# Tuning a nanobody against a HIT-like protein

The target is the putative 13.2 kDa HIT-like protein in the hisE 3' region.

Target sequence: MSNKSYDGNNIFAQILRGELPCEKVHENERVLAFYDKYPDAPVHILVVPKSQYTSYDDFILKASAEEIVNFFKTVREITHKYNGYRLVTNYGENGEQVIPHFHVNILGGKRLGKHVSL

Starting nanobody, numbered sequentially: QVQLVESVGGLVQPGDSLRLSCAASGPKITFVAEAWFRQVPGKEREFVSHISYGGRTEYADSVEGRFTISRDSAKRTVYLQMNTLAPEDTAAYYCAARYYSSSARIKLGNVDSWGQGTLVTVSS

This is the structural model for those sequences.
């Protein structure tokens, strides 16, 4: 299937193309991680695959087993130095996904409180 | 680089309606949130409403039920429909966009682009 549903104008796509800057945390051949510009916690890192997956659902359905394993091992490469953290990925309207490029938020650096606020 | 331009506001009477628009130009960056704020002279700029990338809306308590935010993505334009206007709604209205973030939550400290502001005066 083509990438017709992928919106290449999202901020992560532009960062990945080098069109916009980021404060890089880690990078390998398939993954880029960088600090959120407006962090929600003392540690707030965004981990994104370089390939054009729109969401967690899209990533799991379309990525190879090797890419999936590499992605989460890369997350672990980043998180191993923190004393507790939360991994969050949002999907769809109810999950409040706002950037249509799959990513995982690493949140930490303090006690994080409730999972959600209703 | 992203530029936001509000429509001209106006002078209206209590109970009137007014629709503001905010058109975006410049780089084709998909916004994670678009919002309206307002400022009464001598006070802090305050949140009015936002609309997230997915279309979820939120409103300040003072305007809920009277104001509606909406978006026309094809025109890169966000609207604020203001109904049942009262003198306390008199303010400079600013549109705002957020795109450099994983979160749609928009507040004064995390806005990436602001409009120039447009004055709405509701006579007393």
């Amino acid at each position: 299937m083509s990438n017709k549903s992928y919106d290449g104008n999202n901020i992560f796509a532009q960062i990945l193309r080098g069109e916009l800057p980021c404060e890089k945390v880690h990078e390998n051949e398939r993954v880029l991680a960088f600090y959120d510009k407006y962090p929600d916690a003392p540690v707030h890192i965004l981990v994104v695959p370089k390939s054009q997956y729109t969401s967690y659902d899209d990533f799991i359905l379309k990525a190879s087993a090797e890419e999936i394993v590499n992605f989460f091992k890369t997350v672990r490469e980043i998180t191993h130095k923190y004393n507790g953290y939360r991994l969050v990925t949002n999907y769809g309207e109810n999950g409040e996904q706002v950037i249509p490029h799959f990513h995982v938020n690493i949140l930490g650096g303090k006690r994080l409180g409730k999972h959600v606020s209703l | 680089q992203v530029q936001l331009v509000e429509s001209v506001g106006g002078l209206v009477q209590p109970g009137d309606s007014l629709r503001l628009s905010c058109a975006a130009s410049g780089p084709k960056i998909t916004f994670v949130a678009e919002a309206w704020f307002r400022q009464v002279p001598g006070k802090e700029r305050e949140f009015v409403s936002h609309i997230s990338y997915g279309g979820r809306t939120e409103y300040a308590d003072s305007v809920e039920g009277r104001f509606t935010i909406s978006r026309d993505s094809a025109k890169r334009t966000v609207y604020l429909q203001m109904n049942t206007l009262a003198p306390e709604d008199t303010a400079a209205y600013y549109c705002a966009a957020r795109y450099y973030s994983s979160s749609a939550r928009i507040k004064l400290g995390n806005v990436d682009s602001w409009g120039q502001g447009t004055l709405v005066t509701v006579s007393s």

All structures and binding effects here are predictions, not measurements, and may be mistaken.

## Trial 1: Thr30 to Glu, Asn110 to Val

With these swaps in CDR1 and CDR3, predicted binding is sharply reduced. The binder's Thr30 hydrogen-bonds to target Asp7 and Asn9, while its Asn110 rests against target Tyr38. The variant cannot be placed reliably, but glutamate beside Asp7 plausibly brings charge repulsion. The starting nanobody remains the working design.

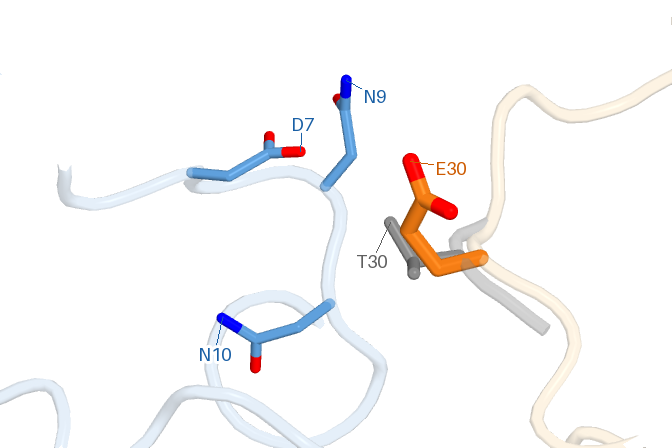
Thr30 to Glu, with the old side chain gray, the new one orange, and target Asp7, Asn9 and Asn10 blue. Dashes in these pictures mark polar contacts in a single prediction; the text goes by what most predictions agree on, which may be fewer bonds.

## Trial 2: Ile29 to Leu, Asn110 to Tyr

Predicted binding is essentially unchanged, and neither swap is kept. In CDR1, Leu29 settles against target Ile11 and Leu20, where isoleucine only grazed the surface. Tyr110 maintains contact with target Tyr38. Elsewhere the binder gains a hydrogen bond to target Asp36 but loses a salt bridge to Glu96, so the changes may cancel.

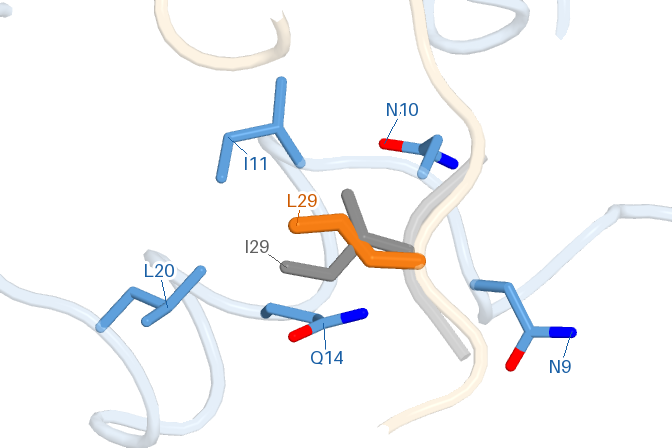
Ile29 to Leu beside target Ile11, Gln14 and Leu20.

## Trial 3: Ile29 to Ser, Asn110 to Asp

This pair underperforms in silico and is dropped. No dependable bound structure emerges to explain why. Small, polar serine may suit the neighborhood of target Leu20 poorly, though the new charge at binder position 110 could also matter.

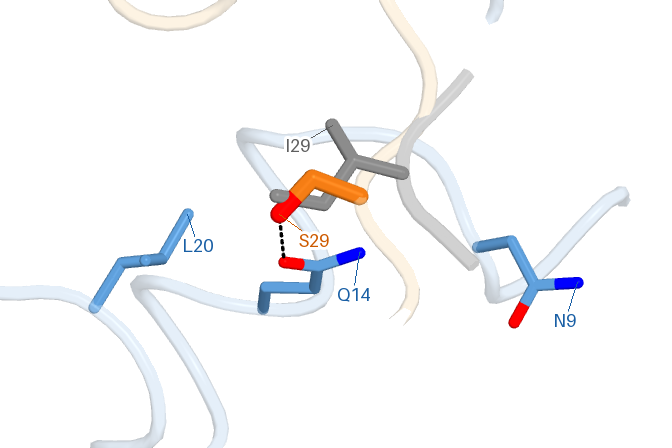
Ile29 to Ser near target Asn9, Gln14 and Leu20.

## Trial 4: Ser101 to Asn, Asn110 to Ile

These CDR3 swaps reduce predicted binding, so the working design stands. Asn101 reaches target Phe12, Leu46 and Ile99, where serine made little contact, but Ile110 lets go of target Tyr38. The binder's Tyr53 also leaves target Val98, and its Ser102 loses a hydrogen bond to target Asn105. Those losses may outweigh the new packing.

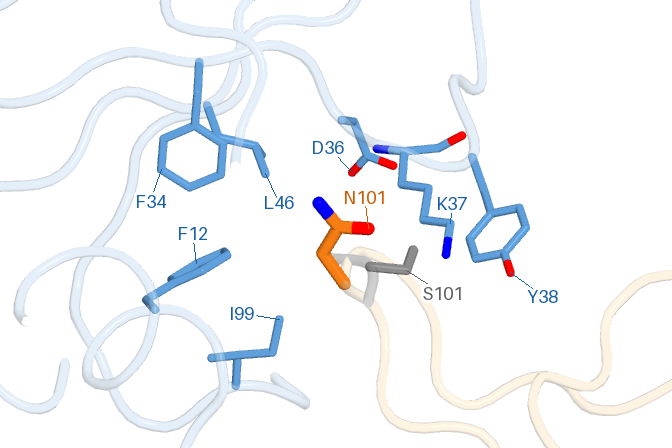
Ser101 to Asn among target Phe12, Leu46 and Ile99.

## Trial 5: Tyr53 to Val, Asp112 to Thr

The variant underperforms badly in silico and is discarded. In the working design, CDR2's Tyr53 lies against target Val98 and Pro100, while CDR3's Asp112 forms a salt bridge with target Lys37 and a hydrogen bond with Tyr38. The new binding arrangement is uncertain, and losing either the ring or the charge could be responsible.

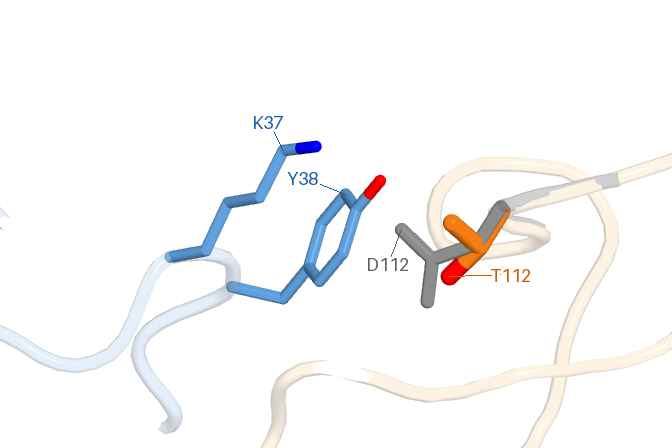
Asp112 to Thr, overlaid on the earlier design's pose, beside target Lys37 and Tyr38.

## Trial 6: Ser101 to Asn, Asn110 to Asp

The result is about level with the working design in silico and is not adopted. Asn101 hydrogen-bonds to target Asp36, and Asp110 stays against target Tyr38. Only position 110 differs from trial 4, so aspartate does better than isoleucine here, perhaps by preserving that contact.

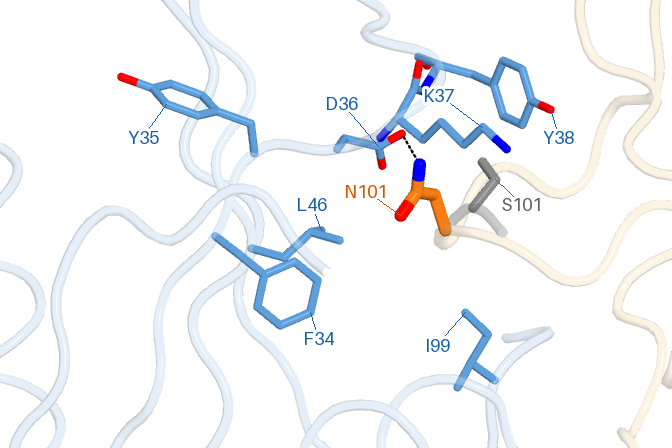
Ser101 to Asn near target Asp36, Tyr38 and Ile99.

## Trial 7: Ser101 to Gly, Ser102 to Val

Predicted binding is greatly improved, and this becomes the working design. In CDR3, Ser102's hydrogen bonds to target Asp36 and Asn105 give way to valine packing against target Phe12, Leu46, Ile99 and His103. Gly101 hardly meets the target. Valine may suit this largely hydrophobic pocket, or glycine's flexibility may help the loop settle; the trial cannot separate them.

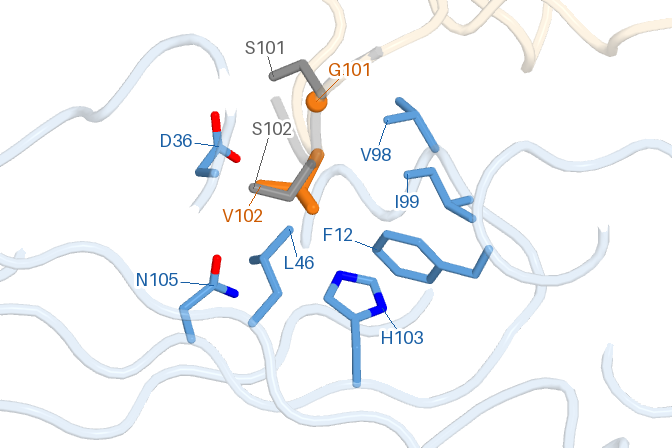
Ser101 to Gly and Ser102 to Val, with target Phe12, Leu46, Ile99 and His103.

## Trial 8: Lys28 to Gln, Tyr100 to Val

Together these swaps lower predicted binding and are left behind. CDR1's residue 28 keeps its backbone hydrogen bond to target Gln14. In CDR3, Val100 still touches target Lys37 and Tyr38, but lacks tyrosine's contact with Ile11 and hydrogen bond to the Pro21 backbone. Its shorter reach is the likelier cause.

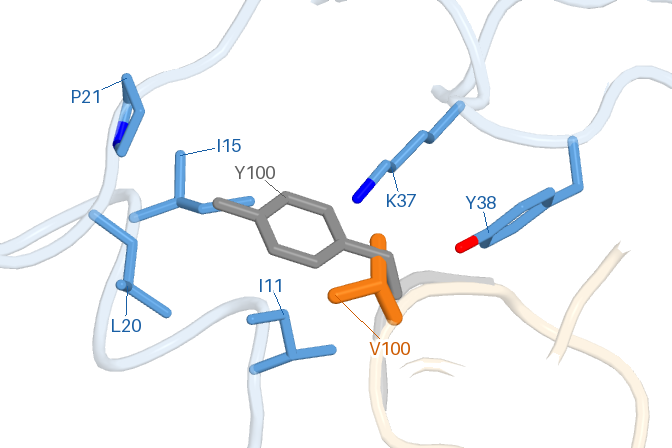
Tyr100 to Val amid target Ile11, Pro21, Lys37 and Tyr38.

## Trial 9: Thr30 to Ser, Tyr99 to Ile

This variant outperforms the working design in silico and replaces it. Ser30 retains threonine's hydrogen bonds to target Asp7 and Asn9 and adds packing against Asn9. The binder's Tyr53 gains a hydrogen bond to target Asp7. CDR3's residue 99 stays peripheral, which suggests, without proving, that the gain comes from serine.

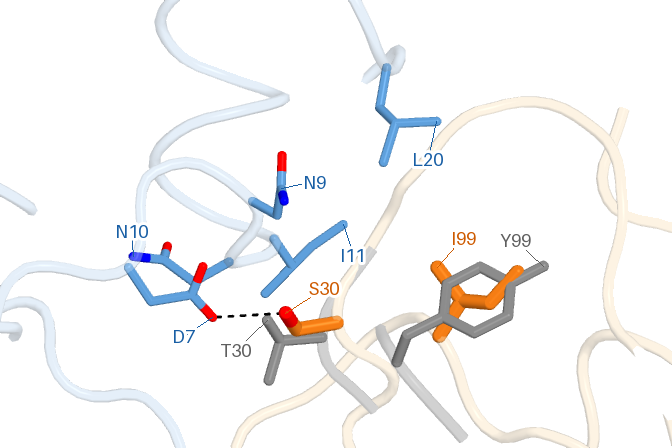
Thr30 to Ser and Tyr99 to Ile, with target Asp7, Asn9, Ile11 and Leu20.

## Trial 10: Ile29 to Leu, Asn110 to Tyr

On the updated working design, this previously neutral pair reduces predicted binding and is rejected. Ile29 by now nestles against target Ile11, Gln14 and Leu20, whereas leucine holds only Gln14. The binder's Val102 also slips from target Phe12 and His103. A swap's effect evidently depends on its surroundings.

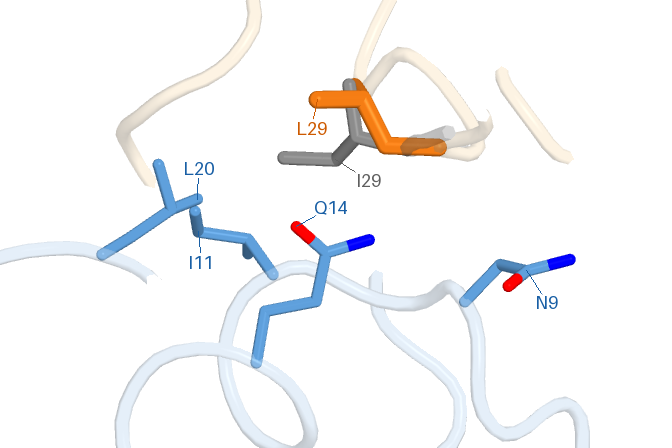
Ile29 to Leu alongside target Ile11, Gln14 and Leu20.

## Trial 11: Ser30 to Glu, Asn110 to Phe

Predicted binding is reduced, and neither swap carries forward. Phe110 stays on target Tyr38, but Glu30 gives up serine's hydrogen bonds to target Asp7 and Asn9. Its binder neighbors Lys28 and Ile29 lose hold of target Gln14. As in trial 1, a long acidic side chain seems ill-suited beside Asp7.

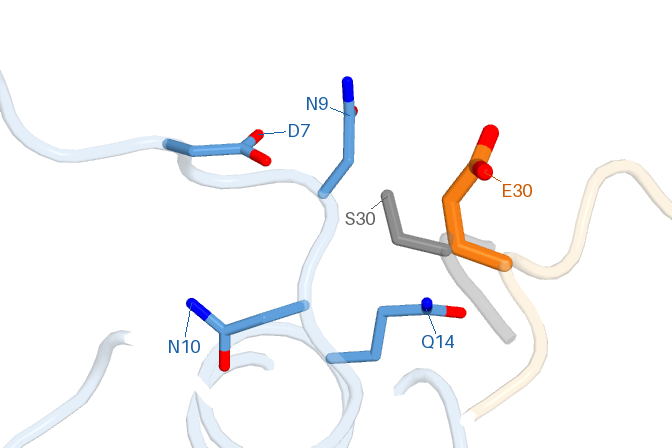
Ser30 to Glu near target Asp7, Asn9 and Gln14.

## Trial 12: Arg105 to Lys, Asp112 to Leu

A large drop in predicted binding rules out these CDR3 swaps. The binder's Arg105 and Asp112 form salt bridges with target Glu96 and Lys37, respectively. Lysine keeps the first charge while leucine erases the second, making position 112 the stronger suspect, although there is no trustworthy structure to check.

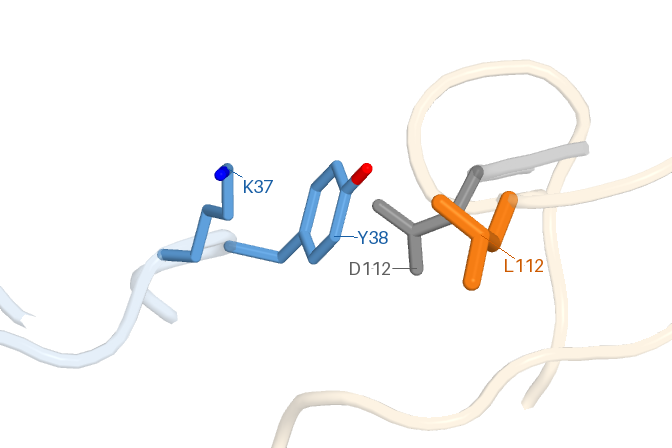
Asp112 to Leu beside target Lys37 and Tyr38.

## Trial 13: Ile99 to Tyr, Val102 to Ser

These reversions leave predicted binding about unchanged, and the working design stays. Tyr99 merely brushes target Ile11, while Ser102 trades valine's packing for hydrogen bonds to target Asp36 and Asn105. The pocket apparently accepts either chemistry, hinting that Gly101 mattered in trial 7.

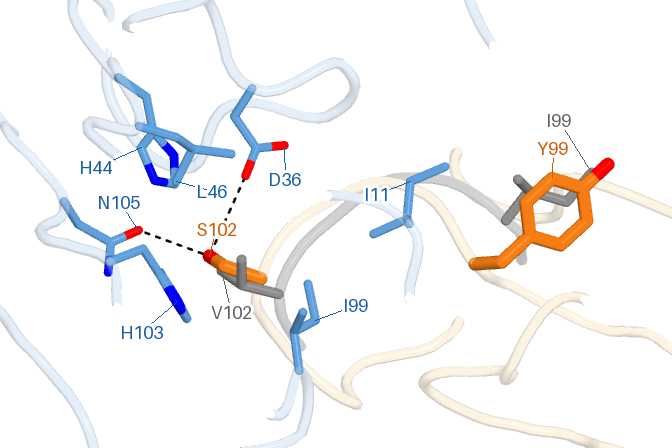
Ile99 to Tyr and Val102 to Ser, with target Ile11, Asp36 and Asn105.

## Trial 14: Ile99 to Tyr, Asn110 to Tyr

The two tyrosines improve predicted binding and join the working design. Tyr99 leans on target Leu20, which isoleucine only skimmed. Tyr110 keeps the contact with target Tyr38 and adds a hydrogen bond to the Pro39 backbone. Either could help, though Tyr110 brought no gain when paired with Leu29, where that bond was absent.

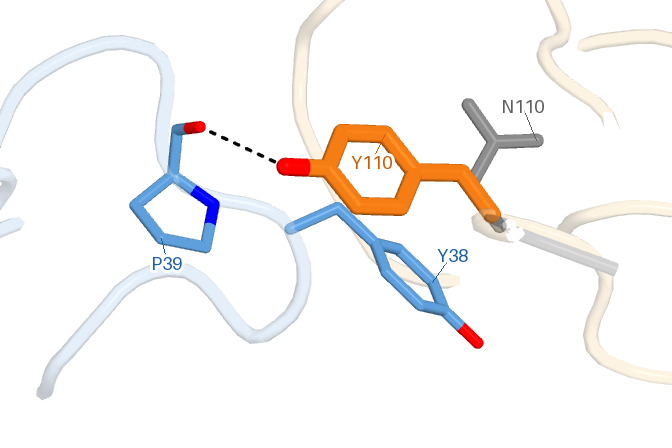
Asn110 to Tyr next to target Tyr38 and Pro39.

## Trial 15: Tyr100 to Phe, Asp112 to Ile

In silico, this pair underperforms by a wide margin and is set aside. Phenylalanine lacks the hydroxyl that can bond to target Pro21's backbone, and isoleucine cannot form a salt bridge with target Lys37. Both losses are plausible causes, but the complex is too uncertain to confirm either.

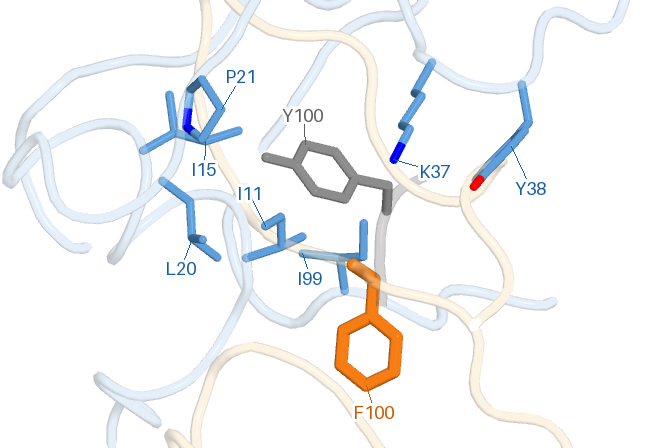
Tyr100 to Phe, overlaid on the earlier design's pose, near target Ile11, Pro21, Lys37 and Tyr38.

## Trial 16: Gly101 to Thr, Arg105 to Pro

Predicted binding is much reduced, so neither swap stays. Thr101 gains contacts with target Asp36 and Tyr38, but Pro105 forfeits the salt bridge to target Glu96. The binder's Tyr100 also disengages from target Pro21 and Tyr38. Both swaps restrict the backbone and may distort CDR3.

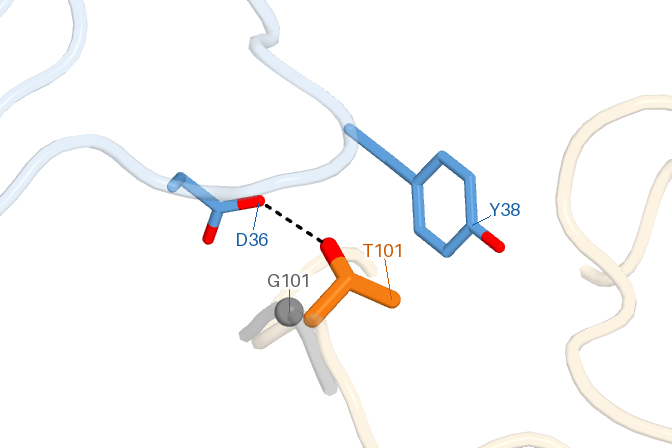
Gly101 to Thr beside target Asp36 and Tyr38.

## The design with Ser30, Gly101, Val102 and Tyr110

The best design comes from trial 14 and far outperforms the start in silico, with a confidently predicted interface. It carries Thr30 to Ser, Ser101 to Gly, Ser102 to Val and Asn110 to Tyr, with position 99 back to tyrosine.

Final sequence: QVQLVESVGGLVQPGDSLRLSCAASGPKISFVAEAWFRQVPGKEREFVSHISYGGRTEYADSVEGRFTISRDSAKRTVYLQMNTLAPEDTAAYYCAARYYGVSARIKLGYVDSWGQGTLVTVSS

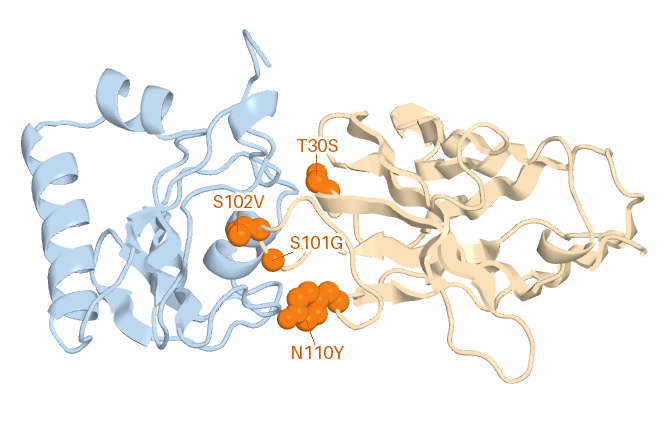
The final complex, with the target pale blue, the binder pale orange and the changed side chains as orange spheres.

## What this target wants

The predictions favor a CDR3 built around target Lys37 and Tyr38. On the binder, that means acidic Asp112, Tyr100 long enough to reach target Pro21, and Tyr110 alongside Tyr99. They also favor flexible Gly101, a small valine or serine at 102, and positively charged Arg105 facing target Glu96.

Outside CDR3, the preferred binder has Ser30 hydrogen-bonding to target Asp7, Ile29 against target Ile11, and Val32 and Tyr53 covering the target's hydrophobic stretch from Val98 to Pro100.

The predictions disfavor replacing binder Asp112, shortening Tyr100, or introducing glutamate at 30, proline at 105, or valine or isoleucine at 110. Each of these swaps came with a partner, so its individual cost remains an inference.